Q: What is the starting design, and how does it sit? The target is the UPF0235 protein Acel_0486 from Acidothermus cellulolyticus, and the binder is a nanobody, numbered sequentially along its chain.

Target: MRLVIHVRPGSSRATVGGSHNGALIVAVREPAEHGRATDAALAAVAQAFGVPKSQVRLVSGATSRRKIIDVIDGDPVRLAELLAR

Starting nanobody: QVQLQESGGGLVQTGGSLRLSCKASGRTFSKYSMAWSRQAPGKQREFVASISSKTGSTYYSGSVKGRFTVSRDNAKETVYLQMNDLKPEDSAVYYCAAVEVELVGGINKISRYWGRGTQVTVSS

Here is the predicted structure of the unmutated complex.
């Protein structure tokens, strides 16, 4: 399942939920340095969808807060619930 | 684009069983993840169960896990909810939903289609 996320690096809490301009908000504590925020965001998404981390892949937006990802075996019902938070 | 018709609701005694069906018509049933939700009078609609379009993976709310089983038959374009060991707190209108996600213009577009619901009443 391909989806768009909006990564918020350097947050006080790590959370997944809500929407920003149609993207799923992924807040992480890690700074936007050397791919740290990106790696943390993929792990947080894996946990939120209940899939192994290896099943969450960056598709595009390595240097952007707005990223397209692939969640292998991700459930659209779960995404709808997360977006509504 | 997809029309949903629930059936199988009714009146049942505590400890009893019911099987709900949701017949889909319209485009490509197999691409939708299917869900059951319920709404009791004066309460918000709550998630019950879902079944993924791709893998058939199932998810349940904590209140129904171990008692309810969701399944799908793509050839019949039907999703089922087997409800066992029913309790009075399970009394509600049960809704079927079809859910799809697409990336459109860089936005997560959620398409969600609801059935009209079927009443389940569990007497003590």
């Amino acid at each position: 399942m391909r989806l768009v996320i909006h990564v918020r690096p350097g947050s006080s809490r790590a959370t997944v939920g809500g929407s920003h301009n149609g993207a799923l908000i992924v807040a992480v504590r890690e700074p936007a340095e050397h791919g740290r925020a990106t790696d943390a965001a993929l792990a947080a998404v894996a946990q939120a969808f209940g899939v192994p981390k290896s099943q969450v892949r960056l598709v595009s937006g390595a240097t952007s807060r707005r990223k397209i990802i692939d969640v292998i075996d991700g459930d659209p019902v779960r995404l709808a619930e997360l977006l509504a938070r | 684009q997809v029309q949903l018709q629930e059936s199988g609701g009714g009146l049942v005694q505590t400890g009893g069983s019911l099987r709900l069906s949701c017949k889909a018509s319209g485009r490509t049933f197999s691409k939708y993840s299917m869900a059951w939700s319920r709404q009791a009078p004066g309460k918000q609609r709550e998630f019950v169960a879902s079944i993924s379009s791709k893998t058939g993976s199932t998810y349940y709310s904590g209140s129904v896990k171990g008692r309810f089983t969701v399944s799908r038959d793509n050839a019949k374009e039907t999703v089922y909810l087997q409800m066992n060991d029913l309790k009075p707190e399970d009394s509600a209108v049960y809704y079927c939903a079809a859910v799809e996600v697409e990336l459109v213009g860089g936005i997560n577009k959620i398409s969600r289609y609801w059935g009209r619901g079927t009443q389940v009443t569990v007497s003590s």

A: The structures and effects here are all computed predictions, and no experiment has confirmed any of them. The binder's Ser33 rests on the target's Pro76, at the start of a helix, while its Ala35, Phe47, Ser50 and Val99 surround neighboring Val77. Ser50 also hydrogen-bonds to the target's Asp75.

In CDR3, Val101 and Ile110 lie along that helix, and Leu103 covers the target's strand residues Val4 and Ile68. The binder's Asn108 hydrogen-bonds to the backbone of the target's Val4 and Gly22, and the backbone of Gly106 bonds to the target's Arg66.

Q: What do Y59F and R112K do together?

A: They are predicted to improve binding, and this becomes the working design. In CDR2, Phe59 lies against the target's Asp75 as tyrosine did, without the hydroxyl. In CDR3, Arg112 only grazed the target's Ala80, and lysine finds no lasting partner. These small differences explain little, and neither mutation can be credited alone.

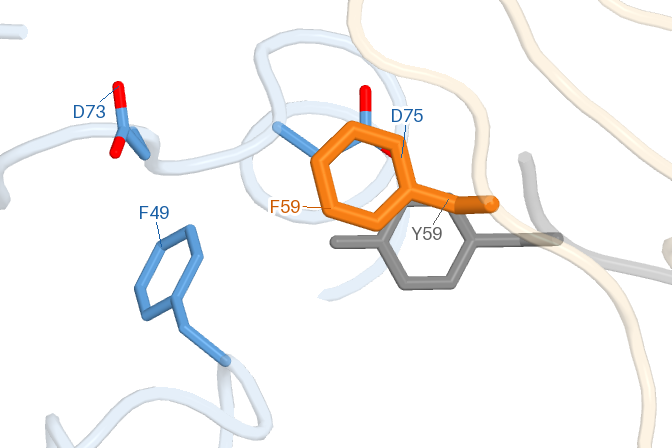
Y59F beside the target's Phe49, Asp73 and Asp75, with the old side chain gray, the new one orange and target residues blue. Only one of the repeated predictions is pictured each time, with dashes for its possible hydrogen bonds; the text goes by what most predictions agree on, which may be fewer bonds.

Q: What about S33Y with F59L?

A: The modelled interaction gets much weaker. In CDR1, Tyr33 reaches the target's Asp75 as well as Pro76, but Leu59 nearly loses Asp75, and the binder's Ser50 comes away from Val77. A ring at 33 may crowd this patch, or leucine may cover it poorly.

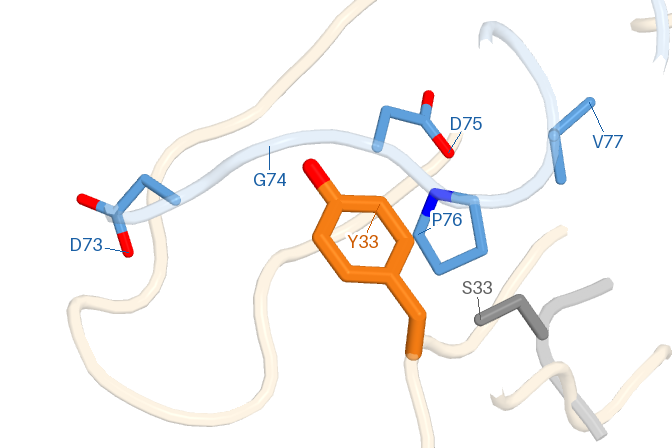
S33Y with the target's stretch from Asp73 to Val77.

Q: And S50D with N108S?

A: This is a far poorer predicted binder, and its pose shifts. Asp50 replaces a hydrogen bond to the target's Asp75 with a probably repulsive negative charge. Ser108 bonds to the target's Arg2 backbone instead of Val4 and Gly22. Either change could be responsible.

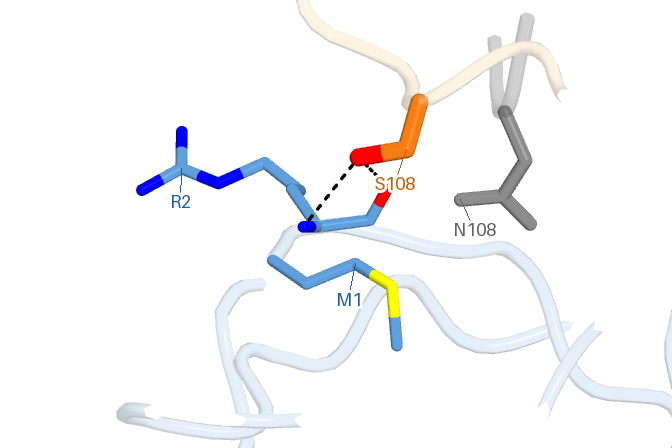
N108S near the target's Met1 and Arg2, with the old binder laid onto the new pose.

Q: How does S33K with I110M fare?

A: It is much less likely to bind, by the model. Ser33 lay on the target's Pro76, and Ile110 on Ala80 and Leu83. With both replaced, no reliable placement emerges, so there are no new contacts to explain the loss.

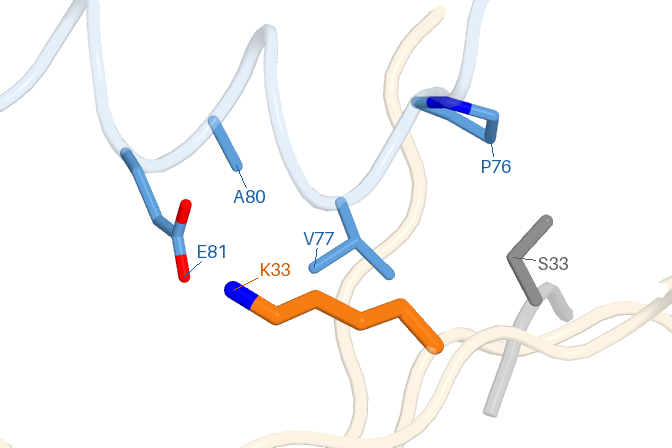
S33K with the target's Pro76, Val77, Ala80 and Glu81.

Q: What happens with L103D?

A: It is predicted to impair binding severely. The CDR3 leucine covered the target's Arg2, Val4 and Ile68, and aspartate hardly reaches any of them. Despite the positive arginine, this patch seems to need nonpolar bulk, which a short, charged side chain cannot supply.

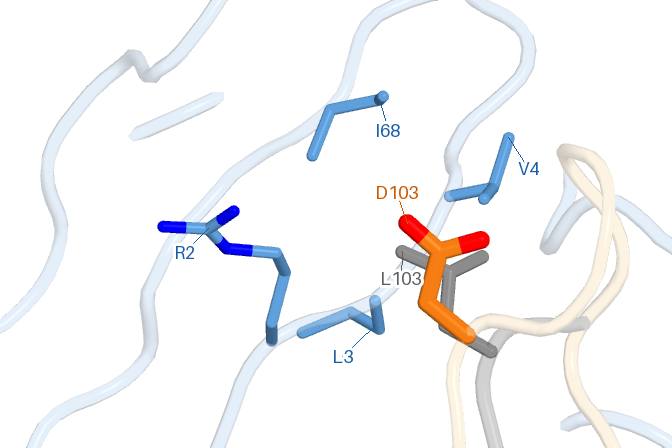
L103D beside the target's Arg2, Leu3, Val4 and Ile68.

Q: And N108I?

A: The design is expected to be a weaker binder. Isoleucine keeps the main-chain bond to the target's Gly22 and touches more of the surroundings, including Ala23 and Leu79. But it cannot make asparagine's side-chain hydrogen bonds to the target backbone, and the added packing apparently does not repay their loss.

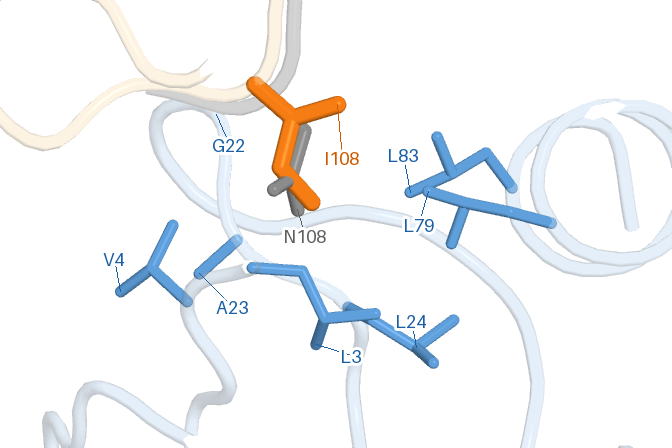
N108I among the target's Leu3, Val4, Gly22, Ala23, Leu24, Leu79 and Leu83.

Q: What does A35I do in CDR1?

A: The modelled interaction gets weaker. Isoleucine touches the target's Val77 as alanine did, but the binder's Phe47 loses Val77 and its Ser50 loses the hydrogen bond to Asp75. Ser33 picks up a bond to Asp75 instead. The extra bulk probably pushes a close-fitting group of residues out of place.

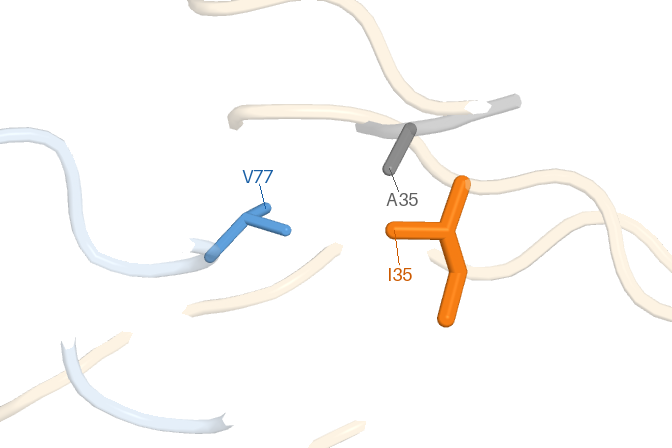
A35I against the target's Val77.

Q: What about G106D with N108K?

A: Together they make a much poorer predicted binder, with a different pose. Asp106 only brushes the target's Arg2, where glycine bonded to Arg66. Lys108 lies on the target's Arg2 and Leu3 without asparagine's hydrogen bonds. The two effects cannot be separated.

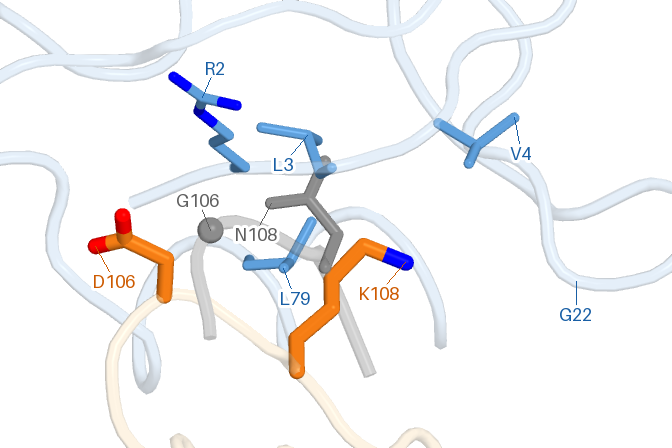
G106D and N108K near the target's Arg2, Leu3, Val4, Gly22 and Leu79, with the old binder laid onto the new pose.

Q: And S52N in CDR2?

A: This design is more likely to bind, by the model, and becomes the working design, joining S52N to Y59F and R112K. Serine had no consistent target contact, whereas asparagine hydrogen-bonds to the backbone of the target's Gly74. Its longer reach plausibly adds that bond without disturbing the neighbors.

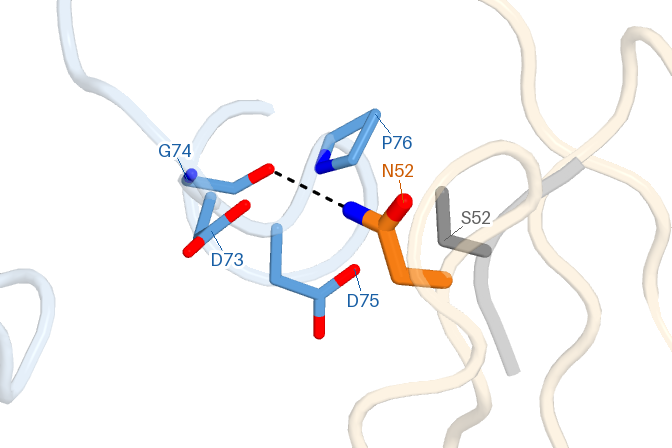
S52N beside the target's Asp73, Gly74, Asp75 and Pro76.

Q: What does V101T change?

A: Predicted binding stays about the same, and the working design keeps valine. Threonine has nearly the same branched shape and rests on the same target residues, Pro76 and Leu79. Shape may matter more here than a fully nonpolar surface.

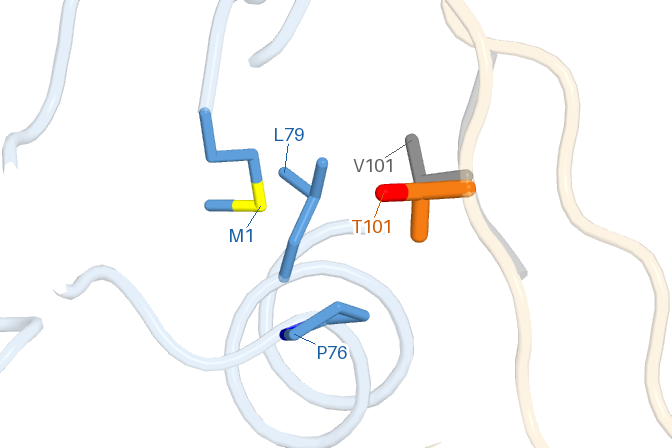
V101T with the target's Met1, Pro76 and Leu79.

Q: How does S50K fare?

A: It is expected to be a much weaker binder. Lysine forms a salt bridge with the target's Asp75 in place of serine's hydrogen bond, but it loses Val77. The binder's Phe47 also leaves Val77, and its Phe59 leaves Asp75. The likely lesson is that an opposite charge cannot make up for a side chain too long for the space.

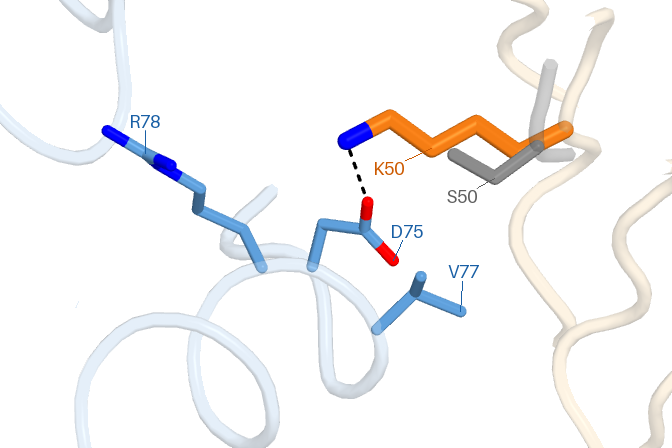
S50K near the target's Asp75, Val77 and Arg78.

Q: What about N108F?

A: The modelled interaction gets far weaker, and the binder sits differently. The bonds to the target's Val4 and Gly22 disappear. The ring lies on the target's Met1, Pro76 and Leu79 instead, with a main-chain bond to Arg2, suggesting that it cannot fit where asparagine did.

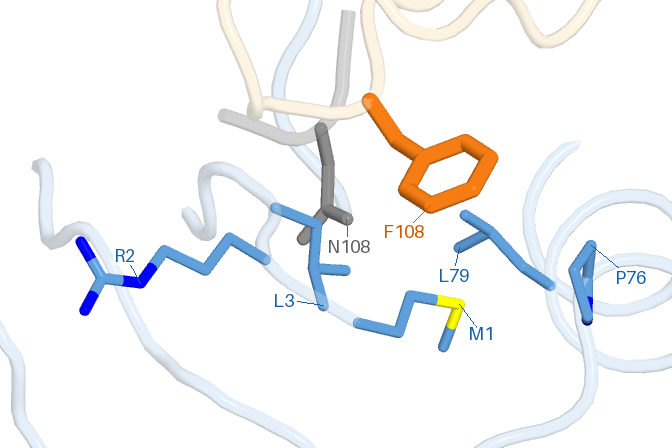
N108F with the target's Met1, Arg2, Leu3, Pro76 and Leu79, the old binder laid onto the new pose.

Q: And N108M?

A: It is predicted to impair binding. Flexible methionine stays against the target's Leu3 and Val4 and reaches Leu83, but makes none of asparagine's hydrogen bonds. The binder's Gly106 also loses Arg66, and its Ile107 loses Gly22, so asparagine may help position this whole stretch of CDR3.

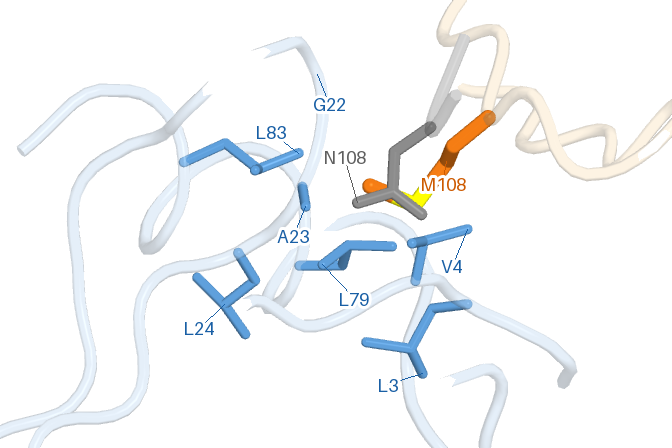
N108M among the target's Leu3, Val4, Gly22, Ala23, Leu24, Leu79 and Leu83.

Q: What happens with A35L?

A: The result is a poorer predicted binder. Leucine keeps alanine's contact with the target's Val77, but, as with isoleucine, the binder's Phe47 leaves Val77 and Ser33 takes over Ser50's bond to Asp75. The same rearrangement from two differently branched side chains points to size as the problem.

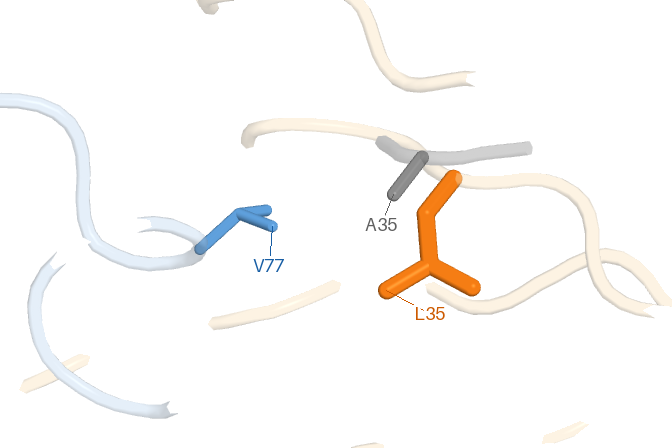
A35L against the target's Val77.

Q: What does N108Y do?

A: The design is far less likely to bind, by the model. As with phenylalanine, the pose changes, and position 108 trades the target's Val4 and Gly22 for Met1, Pro76, Leu79 and the Arg2 backbone. A hydroxyl on a large ring appears to be no substitute for the compact amide.

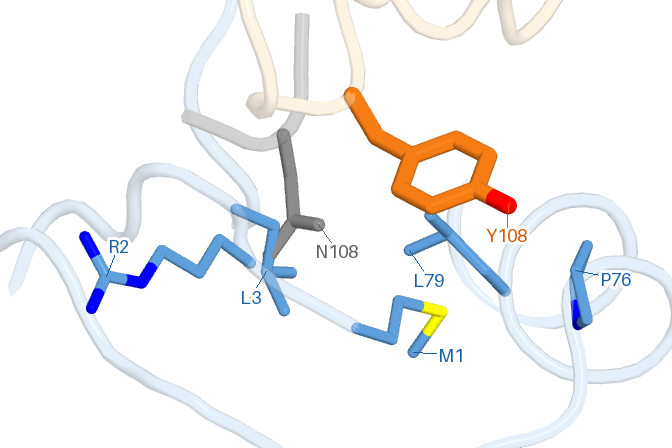
N108Y with the target's Met1, Arg2, Leu3, Pro76 and Leu79, the old binder laid onto the new pose.

Q: And I110P?

A: The modelled interaction gets stronger, and the working design takes on this mutation. Proline keeps the target's Leu83 but gives up Ala80, which the binder's Val101 now touches. Leu103 loses the target's Ile68, and Asn108 loses Leu3. The contacts do not explain the gain, though proline may stiffen CDR3 in a suitable shape.

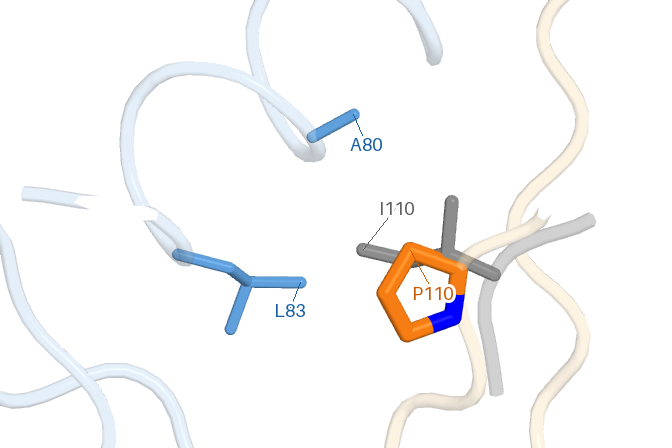
I110P beside the target's Ala80 and Leu83.

Q: What about M34W in CDR1?

A: It is expected to make a weaker binder. Both methionine and tryptophan are at most in glancing contact with the target's Val77, so the interface offers no explanation. This position usually faces a nanobody's core, where a large ring could distort the loop.

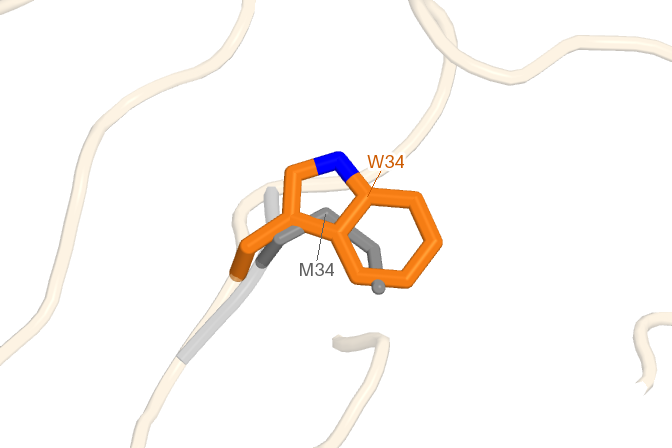
M34W, with no target residue close enough to be drawn.

Q: How does G106Y fare?

A: The modelled interaction is essentially unchanged, so glycine stays. Tyrosine preserves the backbone bond to the target's Arg66 and adds packing on Ile68, while the binder's Ser33 loses Pro76 and its Ile107 loses Gly22. There seems to be room for a ring, with gains and losses roughly cancelling.

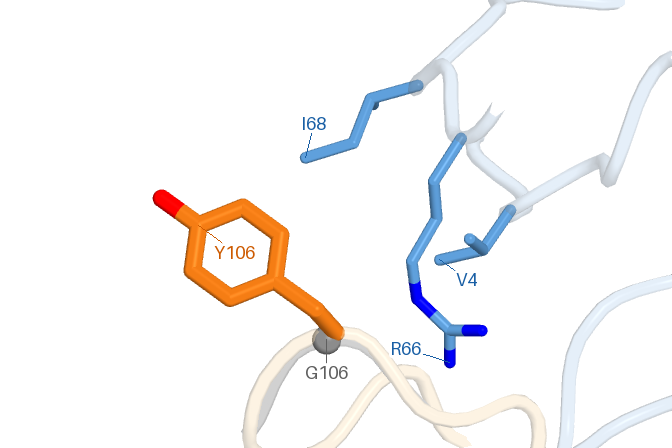
G106Y near the target's Val4, Arg66 and Ile68.

Q: And S33T?

A: It is about as likely to bind, by the model, and the working design keeps serine. Threonine holds the contact with the target's Pro76, and also reaches Val77. One extra methyl group apparently fits without adding much.

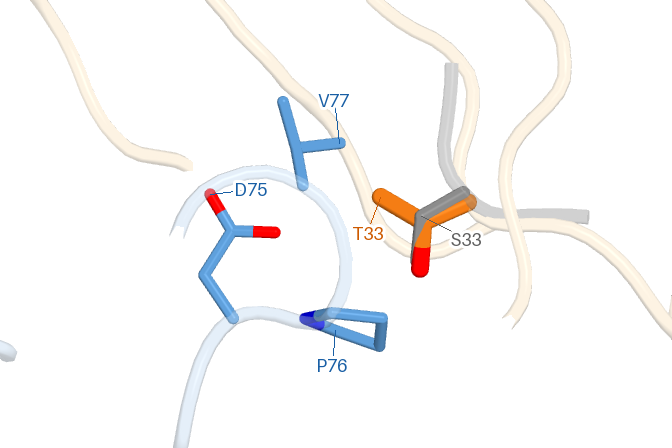
S33T beside the target's Asp75, Pro76 and Val77.

Q: Which design is best overall?

A: The one carrying S52N, Y59F, I110P and R112K. It is a far better predicted binder than the start, and its interface is modelled with confidence.

Final nanobody: QVQLQESGGGLVQTGGSLRLSCKASGRTFSKYSMAWSRQAPGKQREFVASINSKTGSTFYSGSVKGRFTVSRDNAKETVYLQMNDLKPEDSAVYYCAAVEVELVGGINKPSKYWGRGTQVTVSS

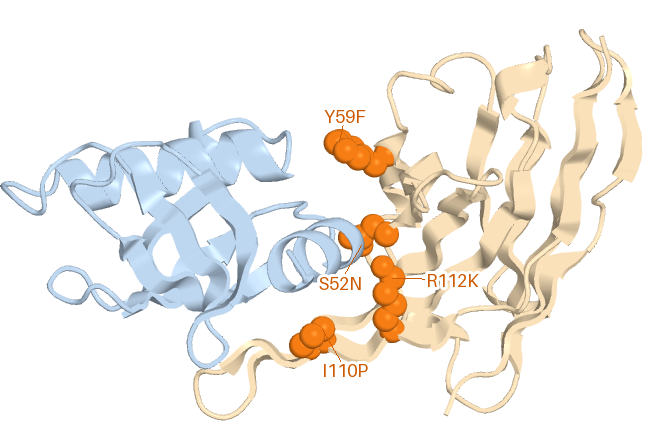
The whole final complex, with the target pale blue, the binder pale orange and the side chains that differ from the start as orange spheres.

Q: What does this target want from a binder?

A: Around the target's Asp75, Pro76 and Val77, the predictions favor a close fit of small binder side chains: serine or threonine at 33, alanine at 35 and serine at 50, with Phe47 and Val99 also against Val77. Asparagine at 52 adds a bond to the target's Gly74 backbone. Phe59 and Lys112 are favored as a pair, with their separate worth unknown.

In CDR3, they favor asparagine at 108, bonded to the backbone of the target's Val4 and Gly22, over every replacement tried. They also favor nonpolar leucine at 103 over the target's Val4, and proline at 110 against its Leu83. Position 101 accepts valine or threonine, and 106 accepts glycine or tyrosine, both keeping the backbone bond to the target's Arg66.

They disfavor bulk at 34 and 35, lysine at 50, aspartate at 103 and, at 108, nonpolar side chains and especially rings. On this surface, extra packing or a new salt bridge is not predicted to help when it costs well-placed hydrogen bonds and the fit of neighboring residues.